# A helical minibinder against a Trichomonas vaginalis KilA-N domain protein

A phenylalanine on one of the target's strands marks this site, lying in a small hydrophobic patch bordered by acidic side chains. The target is a KilA-N domain-containing protein from Trichomonas vaginalis, and the sequence shown may be one domain of it. All structures and effects described here come from computation, and none from experiment.

Target sequence: MLDEIHRQEREELENKLEAKDKSIQKRIPRSVPKGKEKNYKYMIYTEEMENEEDKDMVMLHLVRRNNKSFYDLAKIYKSDRNWFYRENLPISMTPNEDVKQIVQDTLPQTHYDIKGCTILTFKEDLPLLKEKITEYFDNFKQVE

Starting binder, 76 residues: SEQARLEAEAERELRAFIREMERKNGIRFTRQEIRNLIAILRRAAAAASSDQMEAVLRYAKGFVKILARKVKRRQQ

The two are predicted to dock like this:
């Protein structure tokens, strides 16, 4: 629908992201002692807006849980609200802060509002965000 | 033209929405913030067909809502 605006803004952001990419890589968490890793699950789940006027927007919720406490989210995890999920994450990882930074580096400030562990954004921005978040988690490297 | 009329109507409605959001949230947008919101609408409207104008306006109102949340937090 607003594809031309998104394309032009994306191109501007991609140019800026190239300059900031090295800064993000420097924020990769430091190593932790072996045997204390991979105890955490991470999920980003969606919340539909109440008003029909807001149907183009979505709220994202960022949650990290250890394996014991994650069962409280099982209903959401099994539902279509489960937008992004990873498990076996090390305790040294800071996924909420890193995901928030990715959003800020990926989208113009006009496209999102971050408050605590929630992100208000447009549904049309979700595919680009998922691509960048997935890339971050897939490329995450433990320092050895 | 019909396109020009629809664009003008959309801009009038967005300006009214901006004032409504200021009133409802007890905030004031700066002149520059208002100019930026209107510029977003104008760019989107110029790139859209006439049958997309309602969706363009709805999207622009989303930008106003995002900014309003930020401004309200900043002013309180």
């Amino acid at each position: 629908m607003l594809d031309e605006i998104h394309r032009q803004e994306r191109e501007e952001l991609e140019n800026k992201l190239e300059a900031k990419d090295k800064s993000i890589q420097k924020r990769i968490p430091r190593s932790v002692p072996k045997g204390k890793e991979k105890n955490y699950k991470y999920m980003i789940y969606t919340e539909e807006m109440e008003n029909e006027e807001d149907k183009d927007m979505v709220m994202l919720h960022l949650v990290r849980r250890n394996n014991k406490s994650f069962y409280d989210l099982a209903k959401i995890y099994k539902s279509d609200r489960n937008w992004f999920y990873r498990e076996n994450l090390p305790i040294s990882m800071t996924p909420n802060e890193d995901v928030k930074q990715i959003v800020q580096d990926t989208l113009p400030q006009t496209h999102y509002d971050i408050k605590g562990c929630t992100i208000l954004t447009f549904k049309e921005d979700l595919p680009l965000l998922k691509e960048k978040i997935t890339e971050y988690f897939d490329n995450f490297k433990q320092v050895e | 033209s019909e396109q020009a009329r629809l664009e003008a109507e959309a801009e009038r409605e967005l300006r009214a929405f901006i004032r409504e959001m200021e009133r409802k949230n007890g905030i004031r947008f700066t002149r520059q913030e208002i100019r930026n919101l209107i510029a977003i609408l104008r760019r989107a409207a110029a790139a859209a067909s006439s049958d997309q104008m309602e969706a363009v306006l709805r999207y622009a109102k989303g930008f106003v809502k995002i900014l309003a949340r930020k401004v309200k937090r900043r002013q309180q």

The binder meets the site mainly through helix 3. Its F63 and I66 lie against target F122, T110 and H111, while its lysines and arginines pair with target D113 and with the acidic loop carrying E53, D54 and D56. Each mutant is made from the running best, initially the starting binder, and compared with it. Substitutions are always in the binder and carry forward only when favored.

## The hydrophobic patch and its rim

I66L+R69D is expected to reduce affinity greatly. Binder I66 nestles among target M57, T110, H111, Y112, L120 and F122, and R69 forms a salt bridge with target D113. The mutant cannot be placed reliably on the target. Aspartate probably repels D113, and leucine's different branching may fit the patch less well, but the two effects cannot be separated.

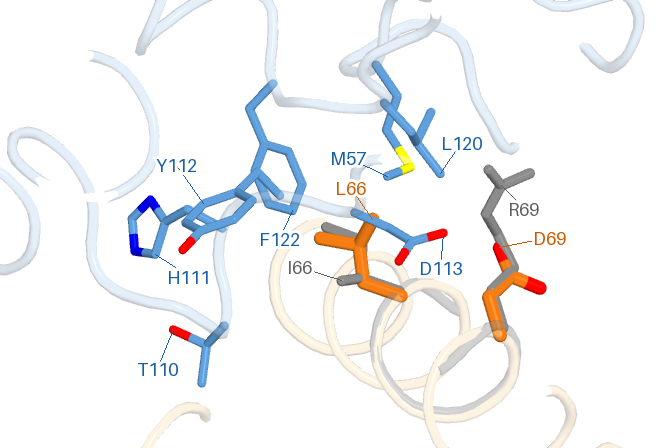
I66L+R69D overlaid on the earlier pose near target M57, D113, L120 and F122, with old side chains gray, new ones orange and target residues blue. Dashes in these pictures mark polar contacts in a single prediction; a bond that most other predictions lack is treated as absent in the text.

The calculation strongly disfavors V56F+G62M. Binder position 56 makes no lasting contact in either form. G62 only grazes target M57 and F122, whereas methionine rests against F122. The binder shifts, and its R58 loses a salt bridge to target D56. A side chain at position 62 may leave the helix too little room to sit as before.

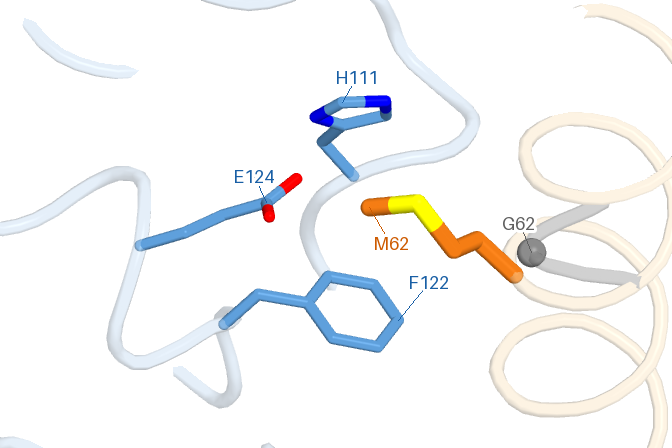
G62M in the mutant's pose, with target H111, F122 and E124.

A44L+Y59V is expected to reduce affinity. On helix 2, L44 gains a contact with target I5. Binder Y59 lies against target D56 and F122 and hydrogen-bonds to E124, while valine merely brushes target L2 and F122. The shorter, nonpolar side chain plausibly gives up more than the leucine adds.

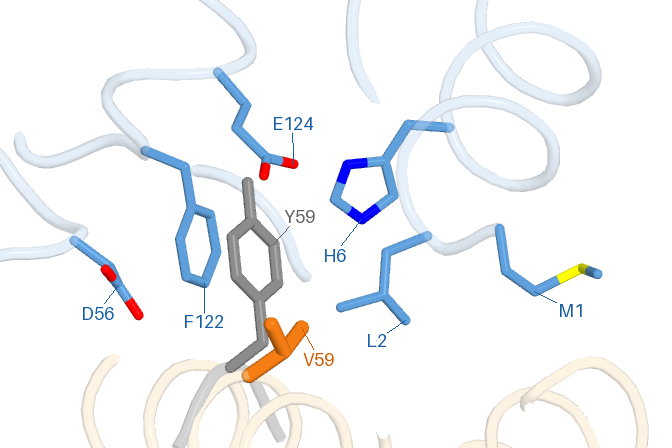
Y59V, with target L2, D56, F122 and E124.

A44L+R69Q is also disfavored by the calculation. L44 again reaches target I5. Glutamine keeps the contact with target L120 but trades the D113 salt bridge for a hydrogen bond to D54 and a contact with M49 as the binder shifts. Losing the charge is a likely cost, although A44L appears in both of these mutants and may contribute.

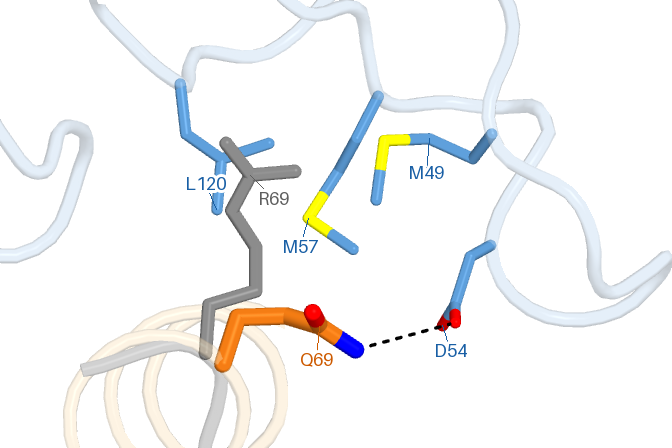
R69Q in the mutant's pose, with target M49, D54, M57 and L120.

## The acidic loop and the supporting helices

K65R+L67A is expected to enhance affinity and becomes the running best. Binder K65 pairs with target E53 and D54. Arginine keeps the D54 bridge and also lies against target M57, while binder R69 gains a contact with target M59 and a hydrogen bond to T118. Arginine's broad, flat charged group may suit this boundary between acidic and nonpolar surface. Position 67 has no lasting target contact before or after, but alanine could help indirectly.

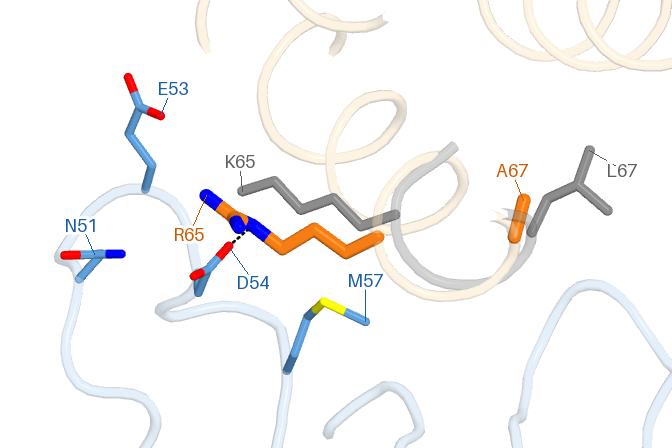
K65R+L67A, with target N51, E53, D54 and M57.

A large reduction in affinity is expected for L14T+A16R. Neither helix 1 position holds a contact with the target in either design. The binder nevertheless moves, gaining contacts with target M1 and I5 as its R58 leaves target E53 and K55. Direct contacts do not explain this, though the polar replacements may disturb the packing between the binder's helices.

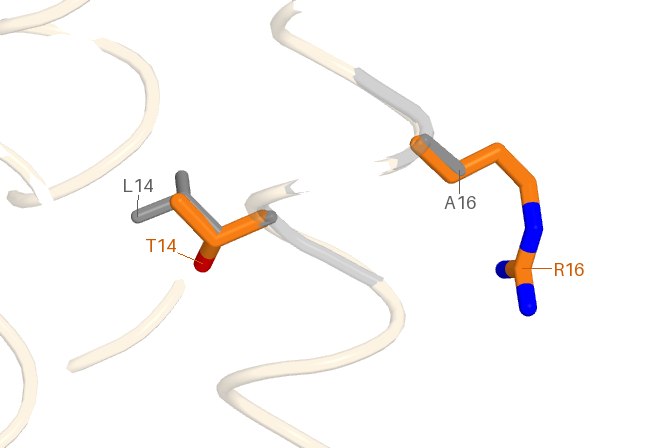
L14T+A16R in the mutant's pose, with no target residue close enough to draw.

## The helix 3 face, from target E53 to D113

The calculation disfavors K61W+F63I. Tryptophan gives up the salt bridge from K61 to target E53 and finds no stable partner. Isoleucine retains the contacts of F63 with target T110 and F122 but loses H111, and the pose changes. Either the missing charge or the missing aromatic ring could be responsible.

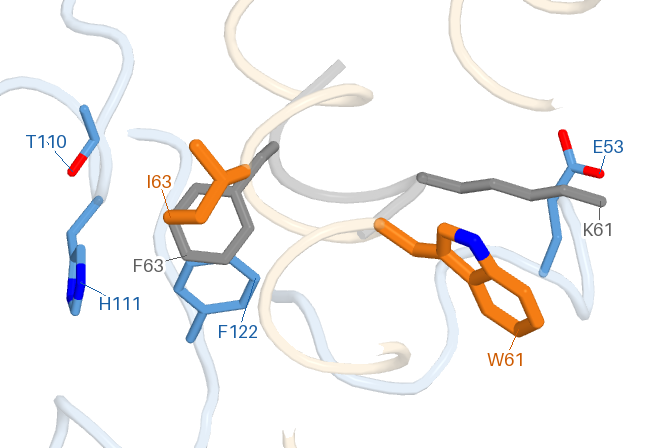
K61W+F63I, with target E53, T110, H111 and F122.

K61Q+R73D is expected to reduce affinity sharply. In the running best, K61 pairs with target E53 and R73 with target D113, at opposite sides of the site. No dependable pose emerges for the mutant. Neutralizing one charge and reversing the other probably loosens both attachments at once.

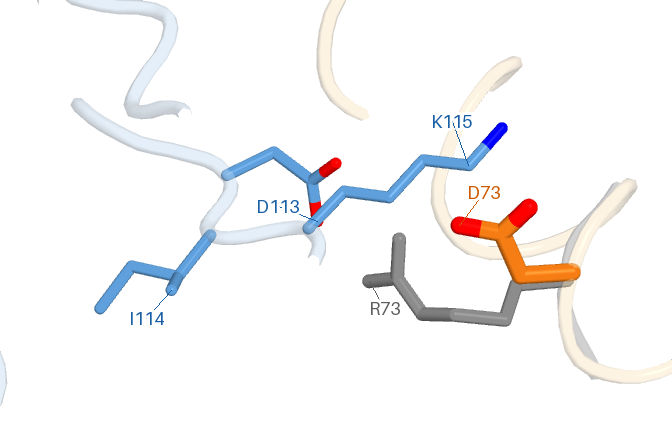
R73D overlaid on the earlier pose, with target D113, I114 and K115.

F63H+K70V is heavily disfavored by the calculation. Binder K70 lies along target D113 and hydrogen-bonds to the backbone of Q109 and Y112, bonds that a valine side chain cannot make. Histidine puts a smaller, more polar ring where F63 meets the hydrophobic patch. Both changes could matter, but the mutant's placement is too uncertain to show new contacts.

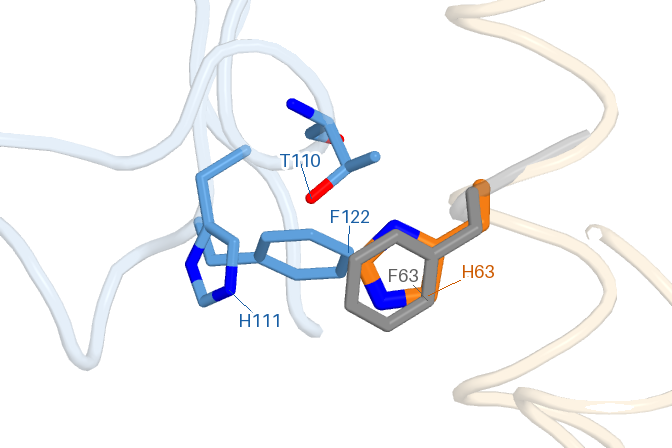
F63H overlaid on the earlier pose, with target T110, H111 and F122.

For K61E+R69G, the expected loss of affinity is again large. Glycine removes a side chain that bridges to target D113, hydrogen-bonds to T118 and touches M59 and L120. Glutamate at binder position 61 would face target E53 with a like charge. The model finds no reliable arrangement, plausibly because of these changes and glycine's tendency to destabilize helices.

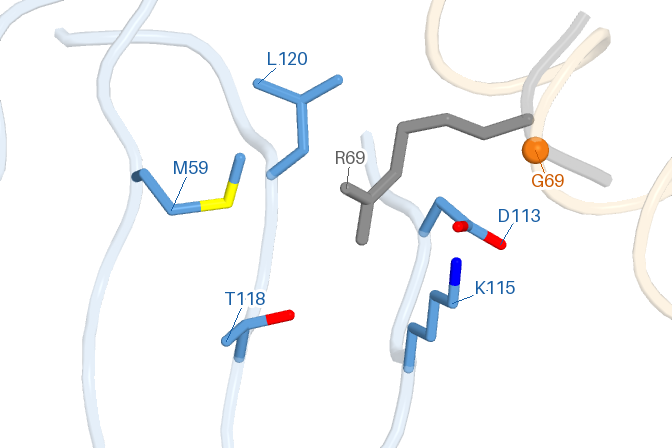
R69G overlaid on the earlier pose, with target M59, D113, K115, T118 and L120.

## Helix 1 and the aromatic contacts

L14F+D51S is expected to leave affinity about unchanged, so the running best stays. Neither position 14 on helix 1 nor position 51 on helix 3 engages the target before or after. Binder Y59 picks up a contact with target E124, to no evident benefit.

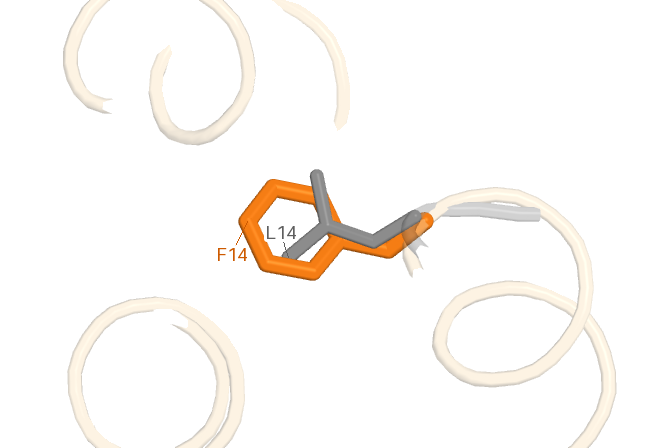
L14F in the mutant's pose, with no target residue near enough to draw.

The calculation strongly disfavors L14F+F63H. In the running best, F63 sits against target T110, H111 and F122, whereas the mutant has no trustworthy pose. Because L14F is tolerated alongside D51S, histidine is the likely cause. An aromatic ring alone seems insufficient here, and phenylalanine's size and nonpolar surface probably both count.

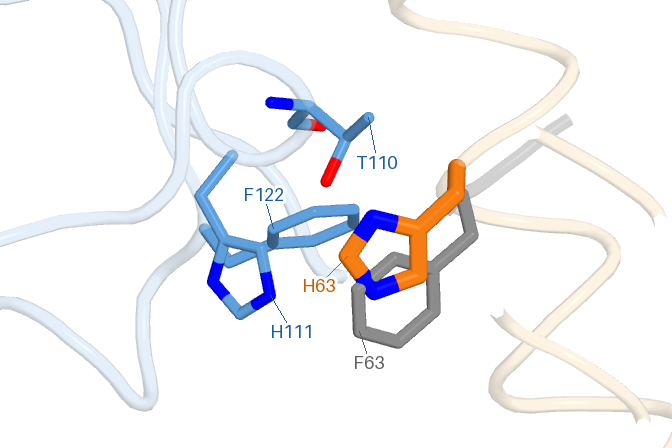
F63H, with target T110, H111 and F122.

F17W+Y59F is expected to reduce affinity substantially. On helix 1, tryptophan presses against target E53, which F17 only skims. Binder F59 keeps the contact with target F122 and adds L2 and D56. However, binder R58 and K61 both lose target E53, and R65 loses target M57. The bulky indole may crowd the acidic loop, though an effect of removing the tyrosine hydroxyl cannot be excluded.

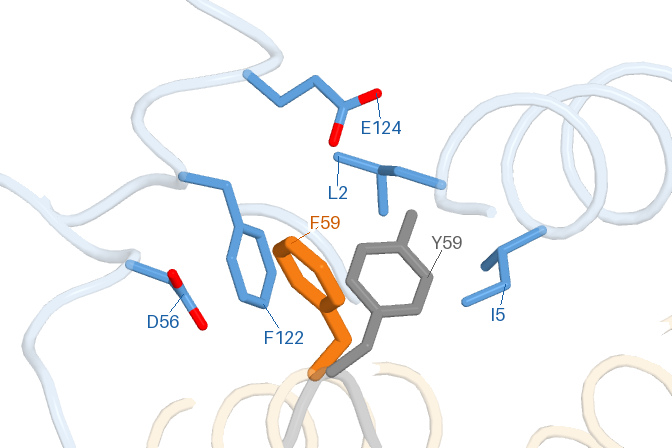
Y59F in the mutant's pose, with target L2, I5, D56, F122 and E124.

## The polar edges of the site

F17Y+R65M is strongly disfavored by the calculation. Binder R65 touches target M57 and pairs with D54. Methionine could in principle supply the nonpolar contact but not the salt bridge, and tyrosine adds a hydroxyl near target E53. With no reliable pose to inspect, the lost charge is a reasonable suspect, but this mutant shares an enlarged residue 17 with the previous one.

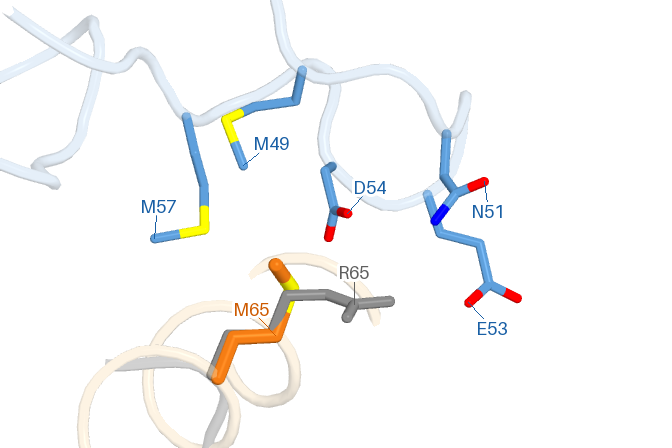
R65M overlaid on the earlier pose, with target M49, E53, D54 and M57.

Affinity is expected to fall steeply with F63L+K70F. Leucine stays nonpolar but lacks the flat ring that F63 lays against target H111 and F122. Phenylalanine at binder position 70 cannot donate lysine's hydrogen bonds to the target backbone. The mutant's position is unresolved, and either loss could account for that.

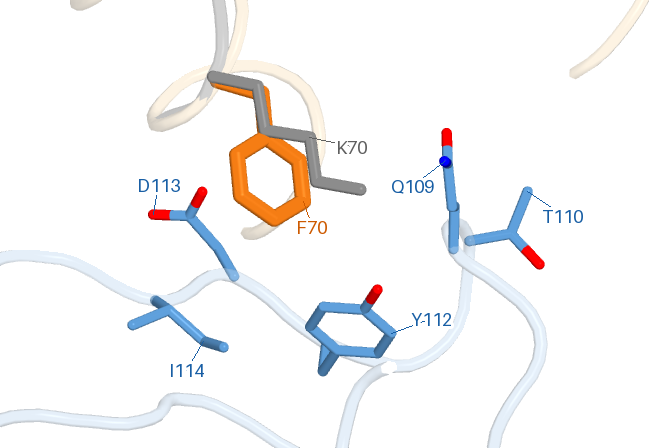
K70F overlaid on the earlier pose, with target Q109, T110, Y112 and D113.

The calculation favors E20R+Y59K, which becomes the running best. Like the tyrosine it replaces, K59 lies against target F122, and it also forms a salt bridge with target E124. Lysine seems suited to this edge, offering a hydrocarbon stem to the ring and a charged tip to the acid. On helix 1, R20 only just reaches target E53, but replacing a glutamate near the acidic loop may also help. Binder R69 additionally touches target K115 and hydrogen-bonds to the D113 backbone. The gain cannot be assigned to either substitution alone.

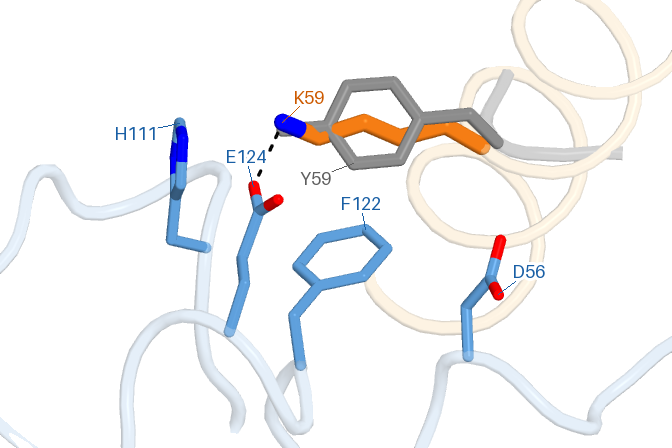
Y59K, with target D56, H111, F122 and E124.

R58L+K70N is expected to reduce affinity greatly. Binder R58 sits close to the like charge of target K55, but it also touches E53 and pairs with D56. Leucine would remove the salt bridge along with the repulsion, and asparagine is probably too short to reach the target backbone as K70 does. The mutant yields no convincing pose.

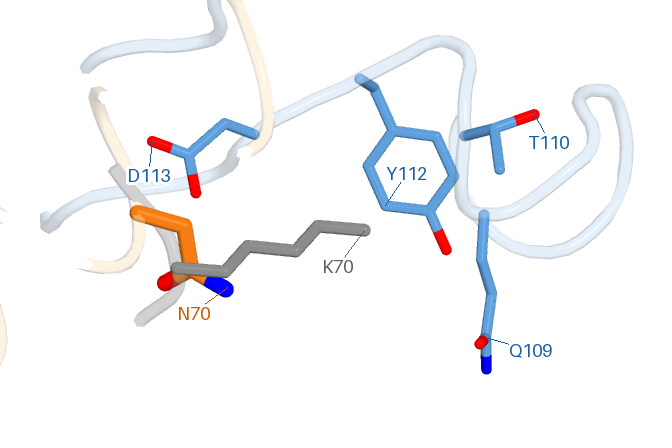
K70N, with target Q109, T110, Y112 and D113.

## The whole interface

The best design overall is E20R+Y59K+K65R+L67A. It is expected to enhance affinity greatly over the starting binder, and its interface is predicted with confidence.

Final sequence: SEQARLEAEAERELRAFIRRMERKNGIRFTRQEIRNLIAILRRAAAAASSDQMEAVLRKAKGFVRIAARKVKRRQQ

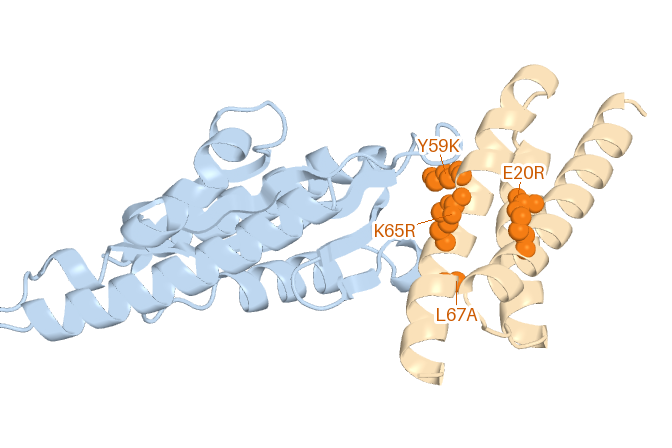
The final complex, with the target pale blue, the binder pale orange and the side chains that differ from the start as orange spheres.

Against this target, the predictions favor a helix with a nonpolar center and positively charged flanks. Binder F63 and I66 cover the patch around target F122, with phenylalanine apparently preferred at 63 and little bulk at neighboring 62. Long basic side chains surround them: R58, K61 and R65 face the target's acidic loop, K59 reaches target E124, R69 and R73 pair with target D113, and K70 bonds to the target backbone at Q109 and Y112.

The predictions disfavor mutants that put neutral or acidic residues in place of these basic ones, replace F63 with histidine or an aliphatic residue, or enlarge binder positions 17 or 62. Helix 1 also calls for care, even where it lies away from the target. Because the substitutions come in pairs, this overall pattern is better supported than the preference at any single position.